# Mutating a nanobody against an Evansella DUF2524 protein

The target was a DUF2524 family protein from Evansella, possibly a single domain of it. The site combined helical residues (S28, A36, Y39, T40, Q43, V44, E47, Q79, N80 and M82 to L84) with loop residues H33 to N35, G85 and L86.

Target sequence: MTNSNYLHGAVEQIQQVITNAEEQLLESKKVEHNNAEEYTSAQVELEEANMQLDRMIHSANPDQRDQLIRLQQQLHQLQNKMILGL

Starting nanobody: QVQLVESGGGSVQAGGSLRLSCAASGKNLSNYIMGWFRQAPGKEREGVAALDLSTGTTYYADSVKGRFTVSLDNAKNTVYLQMNSLKPEDTALYYCAAWLFGRYPLDPADPDNYWGQGTQVTVSA

This is the structural model for those sequences.
């Protein structure tokens, strides 16, 4: 179940969630922004992605685990920024 | 009706410590995030630290991680910011705030964002 094709697809999906959340954070800093729903949804999606990453890390082999932990650190830093409005 | 009242600001030399308090009243905020923002002269207001009152999760700006600690006293409905190893660059007006998870905390149009009056922290070299 945790073959490299599955891992690659799941990582790409999580990276897209991160990219969208980064975009929503930047959009919220603009003077004329109207993205309240999108900002909320992005944070919900980040939390869902974090739960998925936790599961993937627990089932990963050593080579995969390092990549997934770095991705999770990136995700946690973004969650922190979005909560604080940084 | 919601009131956030900060206290504990003051002057201290670099390396010193201060503890800020934010007492909340007028509404049950148990599903809110409460936290601290700061604004130095000529700079924009920036997030410092926050605590999700429903989950206990804490959040910190990289610049204060390891030096500042946010905590809650449920009995007093009060959130604290313990600031250790203070630096001159920590000098700012510190605001307590409350907002909902998922909201952009600095959105001036959000009716569910609440702010205190601010308390000054001055750190001399």
């Amino acid at each position: 179940m945790t073959n490299s094709n599955y891992l690659h697809g799941a990582v790409e999906q999580i990276q897209q969630v991160i990219t969208n959340a980064e975009e929503q954070l930047l959009e919220s800093k603009k003077v004329e922004h109207n993205n309240a729903e999108e900002y909320t949804s992005a944070q919900v999606e980040l939390e869902e992605a974090n739960m998925q990453l936790d599961r993937m890390i627990h089932s990963a082999n050593p080579d995969q685990r390092d990549q997934l932990i770095r991705l999770q650190q990136q995700l946690h830093q973004l969650q922190n920024k979005m909560i604080l409005g940084l | 009706q919601v009131q956030l009242v900060e206290s504990g600001g003051g002057s201290v030399q670099a390396g010193g410590s201060l503890r800020l308090s934010c007492a909340a009243s007028g509404k049950n905020l148990s599903n809110y995030i409460m936290g601290w923002f700061r604004q130095a002269p000529g700079k924009e207001r920036e997030g410092v630290a926050a605590l999700d009152l429903s989950t206990g999760t804490t959040y910190y700006a990289d610049s204060v991680k390891g030096r500042f600690t946010v905590s809650l006293d449920n009995a007093k409905n009060t959130v604290y910011l313990q600031m250790n190893s203070l630096k001159p660059e920590d000098t700012a007006l510190y605001y307590c705030a409350a907002w909902l998870f998922g909201r952009y905390p600095l959105d001036p149009a959000d009716p569910d964002n609440y702010w205190g009056q601010g308390t000054q922290v001055t750190v001399s070299a």

Numbering runs sequentially along each chain and follows no antibody scheme. All structures and outcomes here were computed, not measured, so real binding may differ.

## Step 1: R103K

Under R103K, the predicted interface became neither stronger nor weaker. In the binder's CDR3, R103 only grazed target Y39, T40, Q43 and M82, and lysine grazed the first three. Swapping long cationic side chains probably mattered little at so loose a contact. The starting nanobody remained the working design.

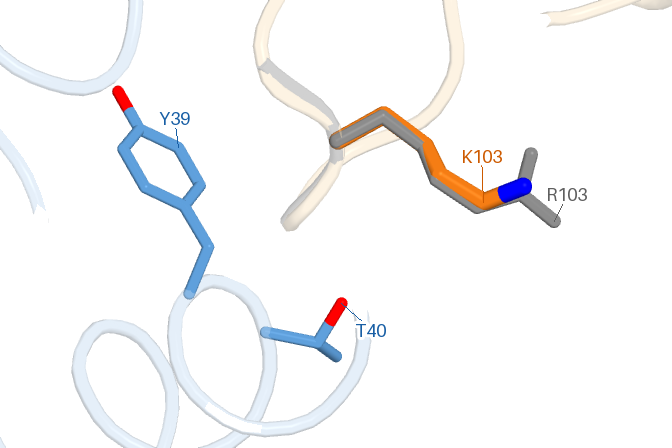
R103K beside target Y39 and T40, with the old side chain gray, the new one orange and target residues blue. The close-ups each come from a single predicted structure, whose polar contacts are dashed; the discussion ignores those that don't recur across predictions.

## Step 2: Y104D

With Y104D in place, predicted binding was far weaker than for the working design. The CDR3 tyrosine had rested against target S28, K29, Y39 and G85, whereas the mutant could not be placed reliably. A short, charged aspartate presumably could not replace that broad aromatic surface.

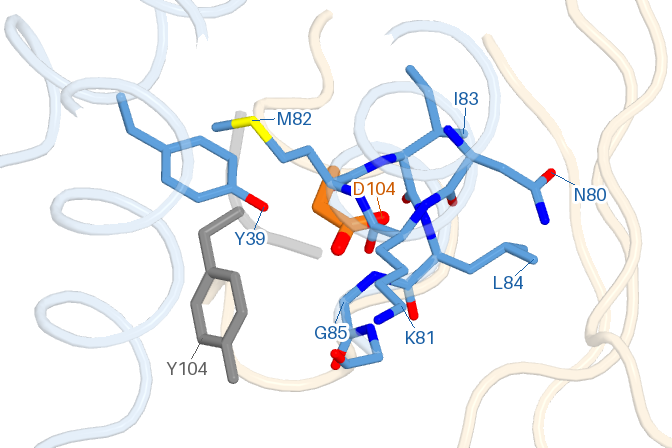
Y104D laid onto the earlier pose, with target Y39 and N80 through L86.

## Step 3: Y59Q

The predicted outcome for Y59Q was a wash. Glutamine kept this CDR2 position's packing against target N80, I83 and L84, although binder I33 and F101 lost theirs against I83. Glutamine seemed long enough to cover the patch, but offered no advantage, so Y59 stayed.

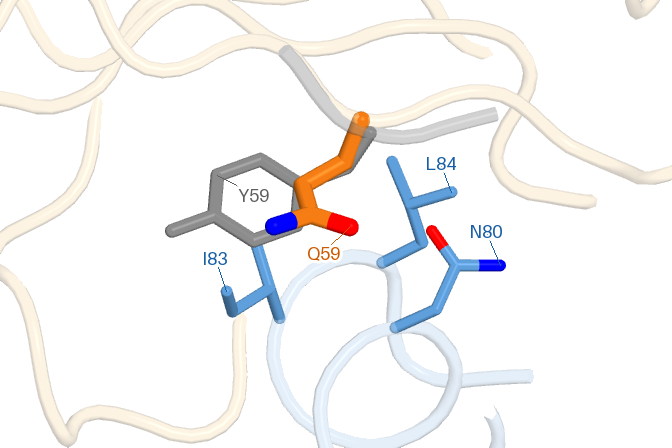
Y59Q with target N80, I83 and L84.

## Step 4: G102Y

Under G102Y, computed affinity moved downward. The backbone of G102, in CDR3, had hydrogen-bonded to target T40 and Q43. Tyrosine added packing against T40, Q43 and V44, but the backbone-to-backbone bond with T40 disappeared, as did binder Y104's contact with target K29. The added bulk probably prevented a close main-chain approach.

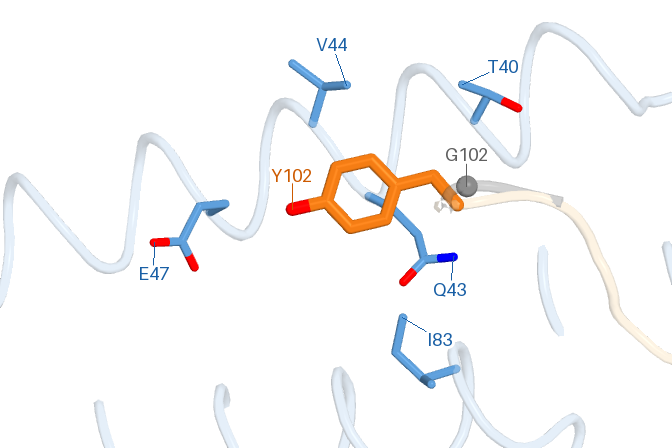
G102Y with target T40, Q43, V44, E47 and I83.

## Step 5: A50V

A50V left predicted affinity greatly diminished. This CDR2 alanine had only brushed target I83 and L84. Valine packed against L84, but binder W99 lost both its packing and its hydrogen bond to the backbone of target I83. The branched side chain may have crowded a more valuable interaction.

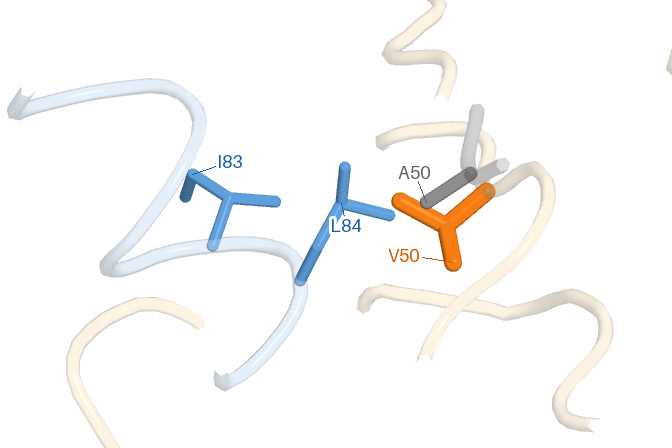
A50V with target I83 and L84.

## Step 6: L106P

Carrying L106P, the modelled complex appeared more stable, and this became the working design. The CDR3 residue itself hardly met the target, skimming G85 as leucine and I83 as proline.

Elsewhere, binder Y59 gained packing against target Q79, binder F101 reached target V44, and the R103 backbone bonded to target Q43. Binder W99 lost its hydrogen bond to I83, and Y104 its contacts with target K29 and G85. Proline restricts the backbone, so it may have helped by setting the loop's shape.

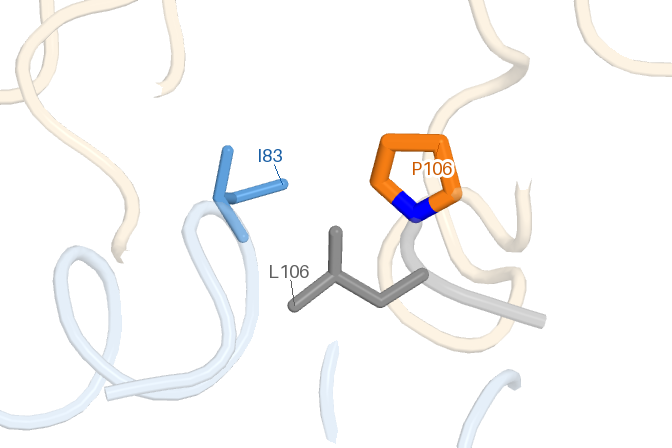
L106P near target I83, with the old binder laid onto the new pose.

## Step 7: F101E

Under F101E, the predicted interface became far weaker than in the L106P working design. The CDR3 phenylalanine had lain against target Q43, V44, E47 and I83. Glutamate held no lasting contact, and neighboring G102 lost hydrogen bonds to target T40 and Q43. A carboxylate was probably a poor match for two hydrophobic residues and another acid.

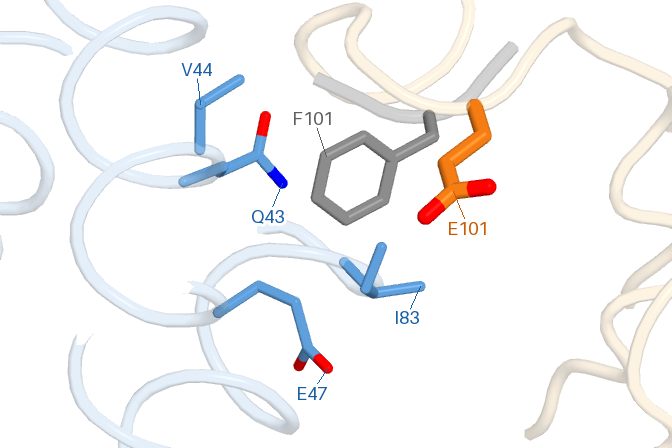
F101E with target Q43, V44, E47 and I83.

## Step 8: G102Y on the L106P background

With G102Y in place, now alongside P106, predicted binding was far weaker. Tyrosine packed against target Q43, V44 and E47, but gave up the backbone-to-backbone bond with T40 and the bond to Q43. Binder Y60 also lost its backbone hydrogen bond to target N80. Again, extra packing apparently could not repay the lost bonds.

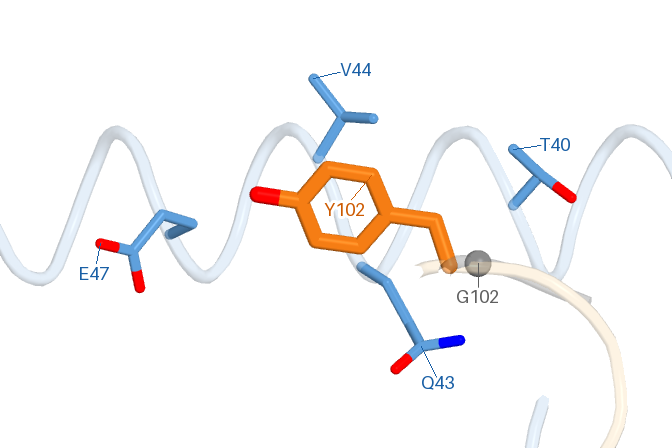
G102Y with target T40, Q43, V44 and E47.

## Step 9: Y59G

The predicted outcome for Y59G was a large loss. In this comparison, Y59 packed against target Q79, N80, I83 and L84 and hydrogen-bonded to E47. The glycine mutant had no dependable pose. Unlike glutamine, glycine left nothing to cover the patch, and it may also have loosened CDR2.

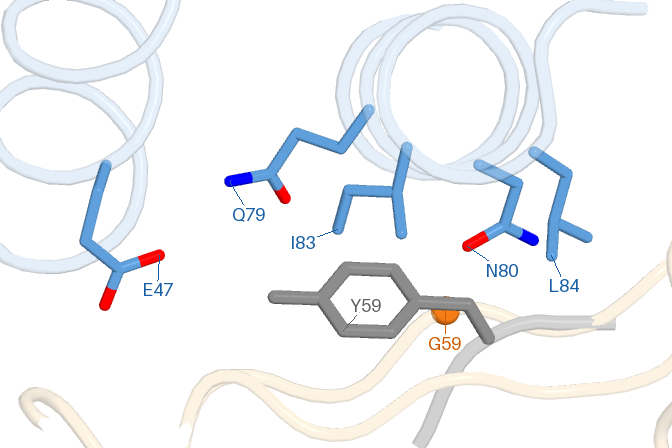
Y59G with target E47, Q79, N80, I83 and L84.

## Step 10: F101I

Under F101I, computed affinity fell sharply. Isoleucine maintained none of the ring's contacts with target Q43, V44, E47 and I83, and binder G102 lost its bond to the T40 backbone. Hydrophobicity alone seemed insufficient, perhaps because a shorter, branched side chain could not span the patch.

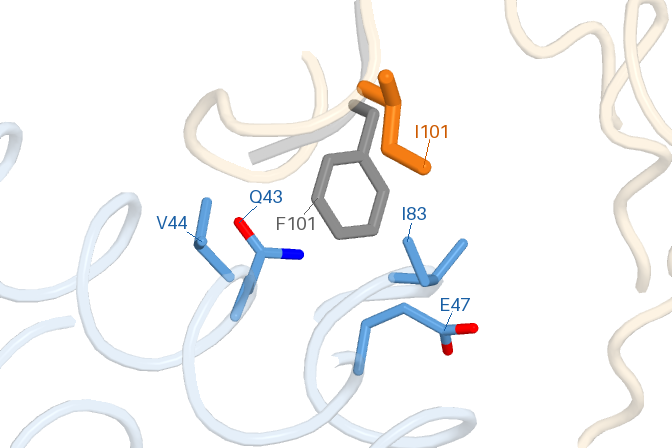
F101I with target Q43, V44, E47 and I83.

## Step 11: P105I

P105I left predicted affinity much reduced. This CDR3 proline had nestled against target Y39, L84 and G85, while isoleucine found no consistent contact. Binder Y104 lost its hydrogen bonds to target N35, and G102 its bond to the T40 backbone. Proline probably both supplied packing and positioned its neighbors.

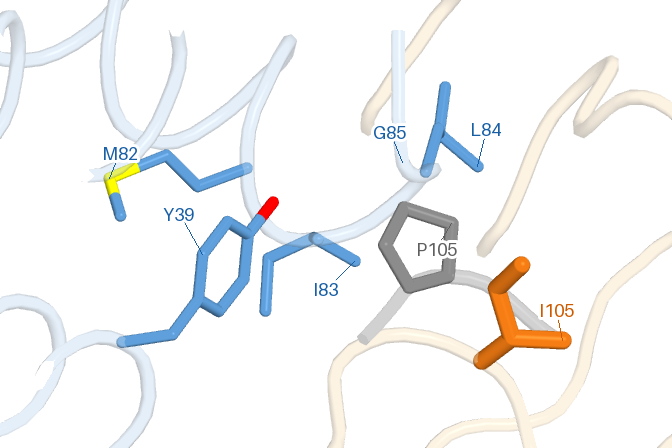
P105I with target Y39 and M82 through G85.

## Step 12: Y104H

Carrying Y104H, the modelled complex appeared less stable. Histidine kept tyrosine's packing against target S28, H33, N35, A36 and Y39, plus one hydrogen bond to N35. The bonds to the N35 and A36 backbones vanished, as did binder R103's bond to target Q43. The smaller ring likely lacked the reach of tyrosine's hydroxyl.

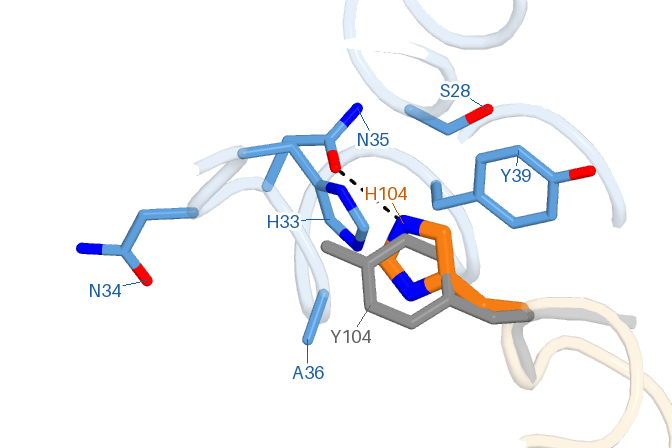
Y104H with target S28, H33 through A36, and Y39.

## Step 13: R103H

Under R103H, the predicted interface became stronger, making L106P+R103H the working design. Histidine kept arginine's backbone hydrogen bond to target Q43, and binder framework residue A61 gained packing against target L86. The unchanged contact at 103 did not explain the gain, which may have been indirect.

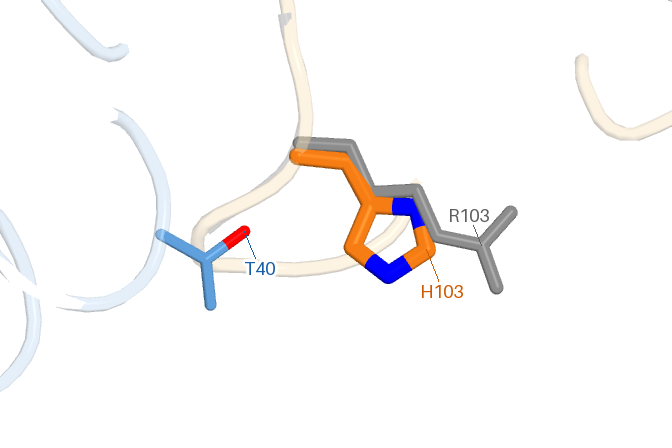
R103H near target T40.

## Step 14: Y59I

With Y59I in place, predicted binding was far weaker than for the new working design. Isoleucine still met target N80, I83 and L84 but missed Q79. Binder Y60 lost its bond to N80, and F101 its contact with target V44. Since glutamine had been tolerated, albeit on an earlier background, short reach or branching near the backbone may have been responsible.

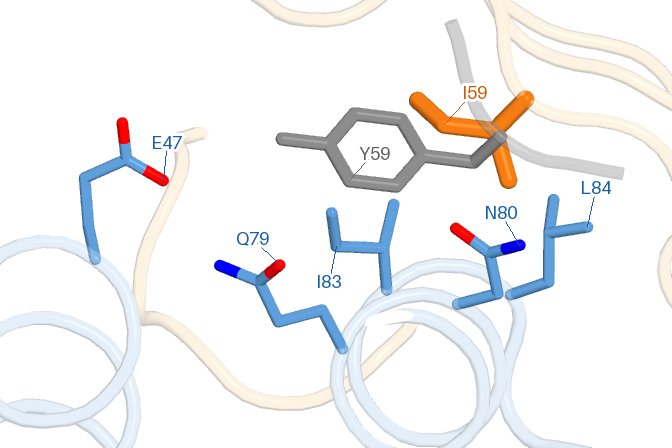
Y59I with target E47, Q79, N80, I83 and L84.

## Step 15: G102L

The predicted outcome for G102L was a heavy loss. Glycine had bonded through its backbone to target T40 and Q43, whereas the leucine mutant could not be positioned with confidence. Together with both tyrosine results, this suggested little room for bulk here.

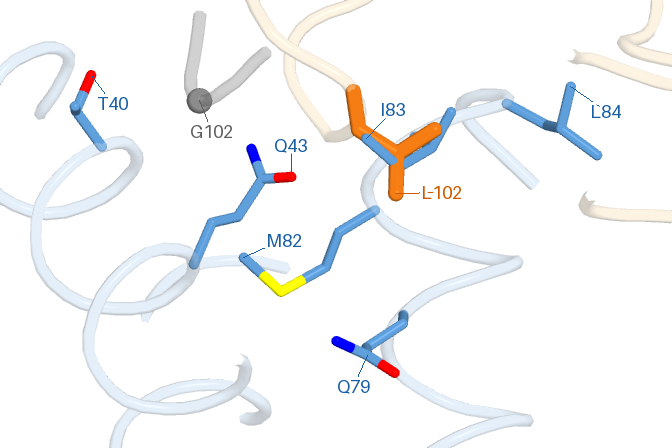
G102L laid onto the earlier pose, with target T40, Q43, Q79 and M82 through L84.

## Step 16: F101L

Under F101L, computed affinity dropped steeply. Leucine only brushed target Q43 and I83 and no longer reached V44 or E47, while binder G102 again lost its bond to the T40 backbone. The flat phenyl ring apparently helped seat this stretch of CDR3.

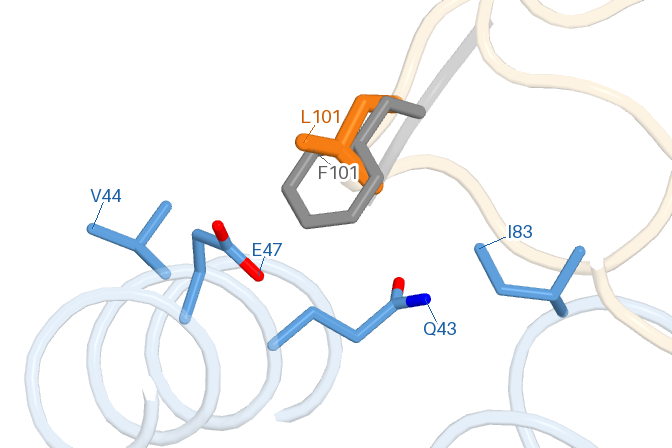
F101L with target Q43, V44, E47 and I83.

## The resulting design and what the target wanted

The best design was L106P+R103H, predicted to bind better than the start and with a confidently modelled interface.

Final sequence: QVQLVESGGGSVQAGGSLRLSCAASGKNLSNYIMGWFRQAPGKEREGVAALDLSTGTTYYADSVKGRFTVSLDNAKNTVYLQMNSLKPEDTALYYCAAWLFGHYPPDPADPDNYWGQGTQVTVSA

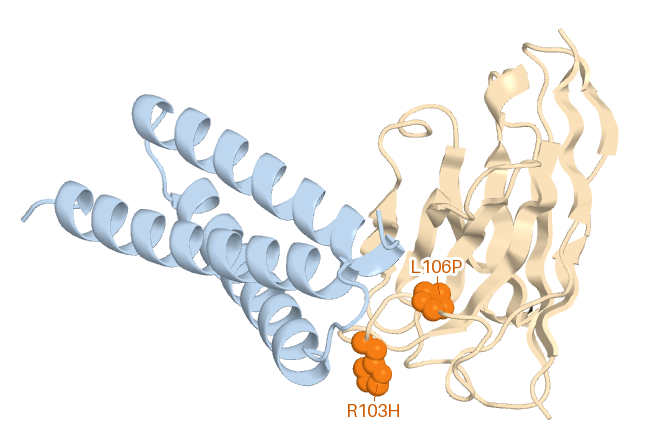
The whole final complex, with the target pale blue, the binder pale orange, and the R103H and L106P side chains as orange spheres.

The predictions favored an interface carried mainly by CDR3: phenylalanine at 101 across target V44 and I83, glycine at 102 for backbone bonds to T40 and Q43, tyrosine at 104 reaching N35 and A36, and proline at 105 against Y39, L84 and G85. Histidine at 103 and proline at 106 helped, probably indirectly. Around target N80, I83 and L84, the models preferred a long side chain at binder position 59 (tyrosine, with glutamine tolerated on the starting background), supported by I33 and W99, with a small alanine at 50.

The changes to avoid, by these predictions, were acids at 101 or 104, aliphatic replacements at 101, a smaller ring at 104, bulk at 102, valine at 50, glycine or isoleucine at 59, and isoleucine at 105.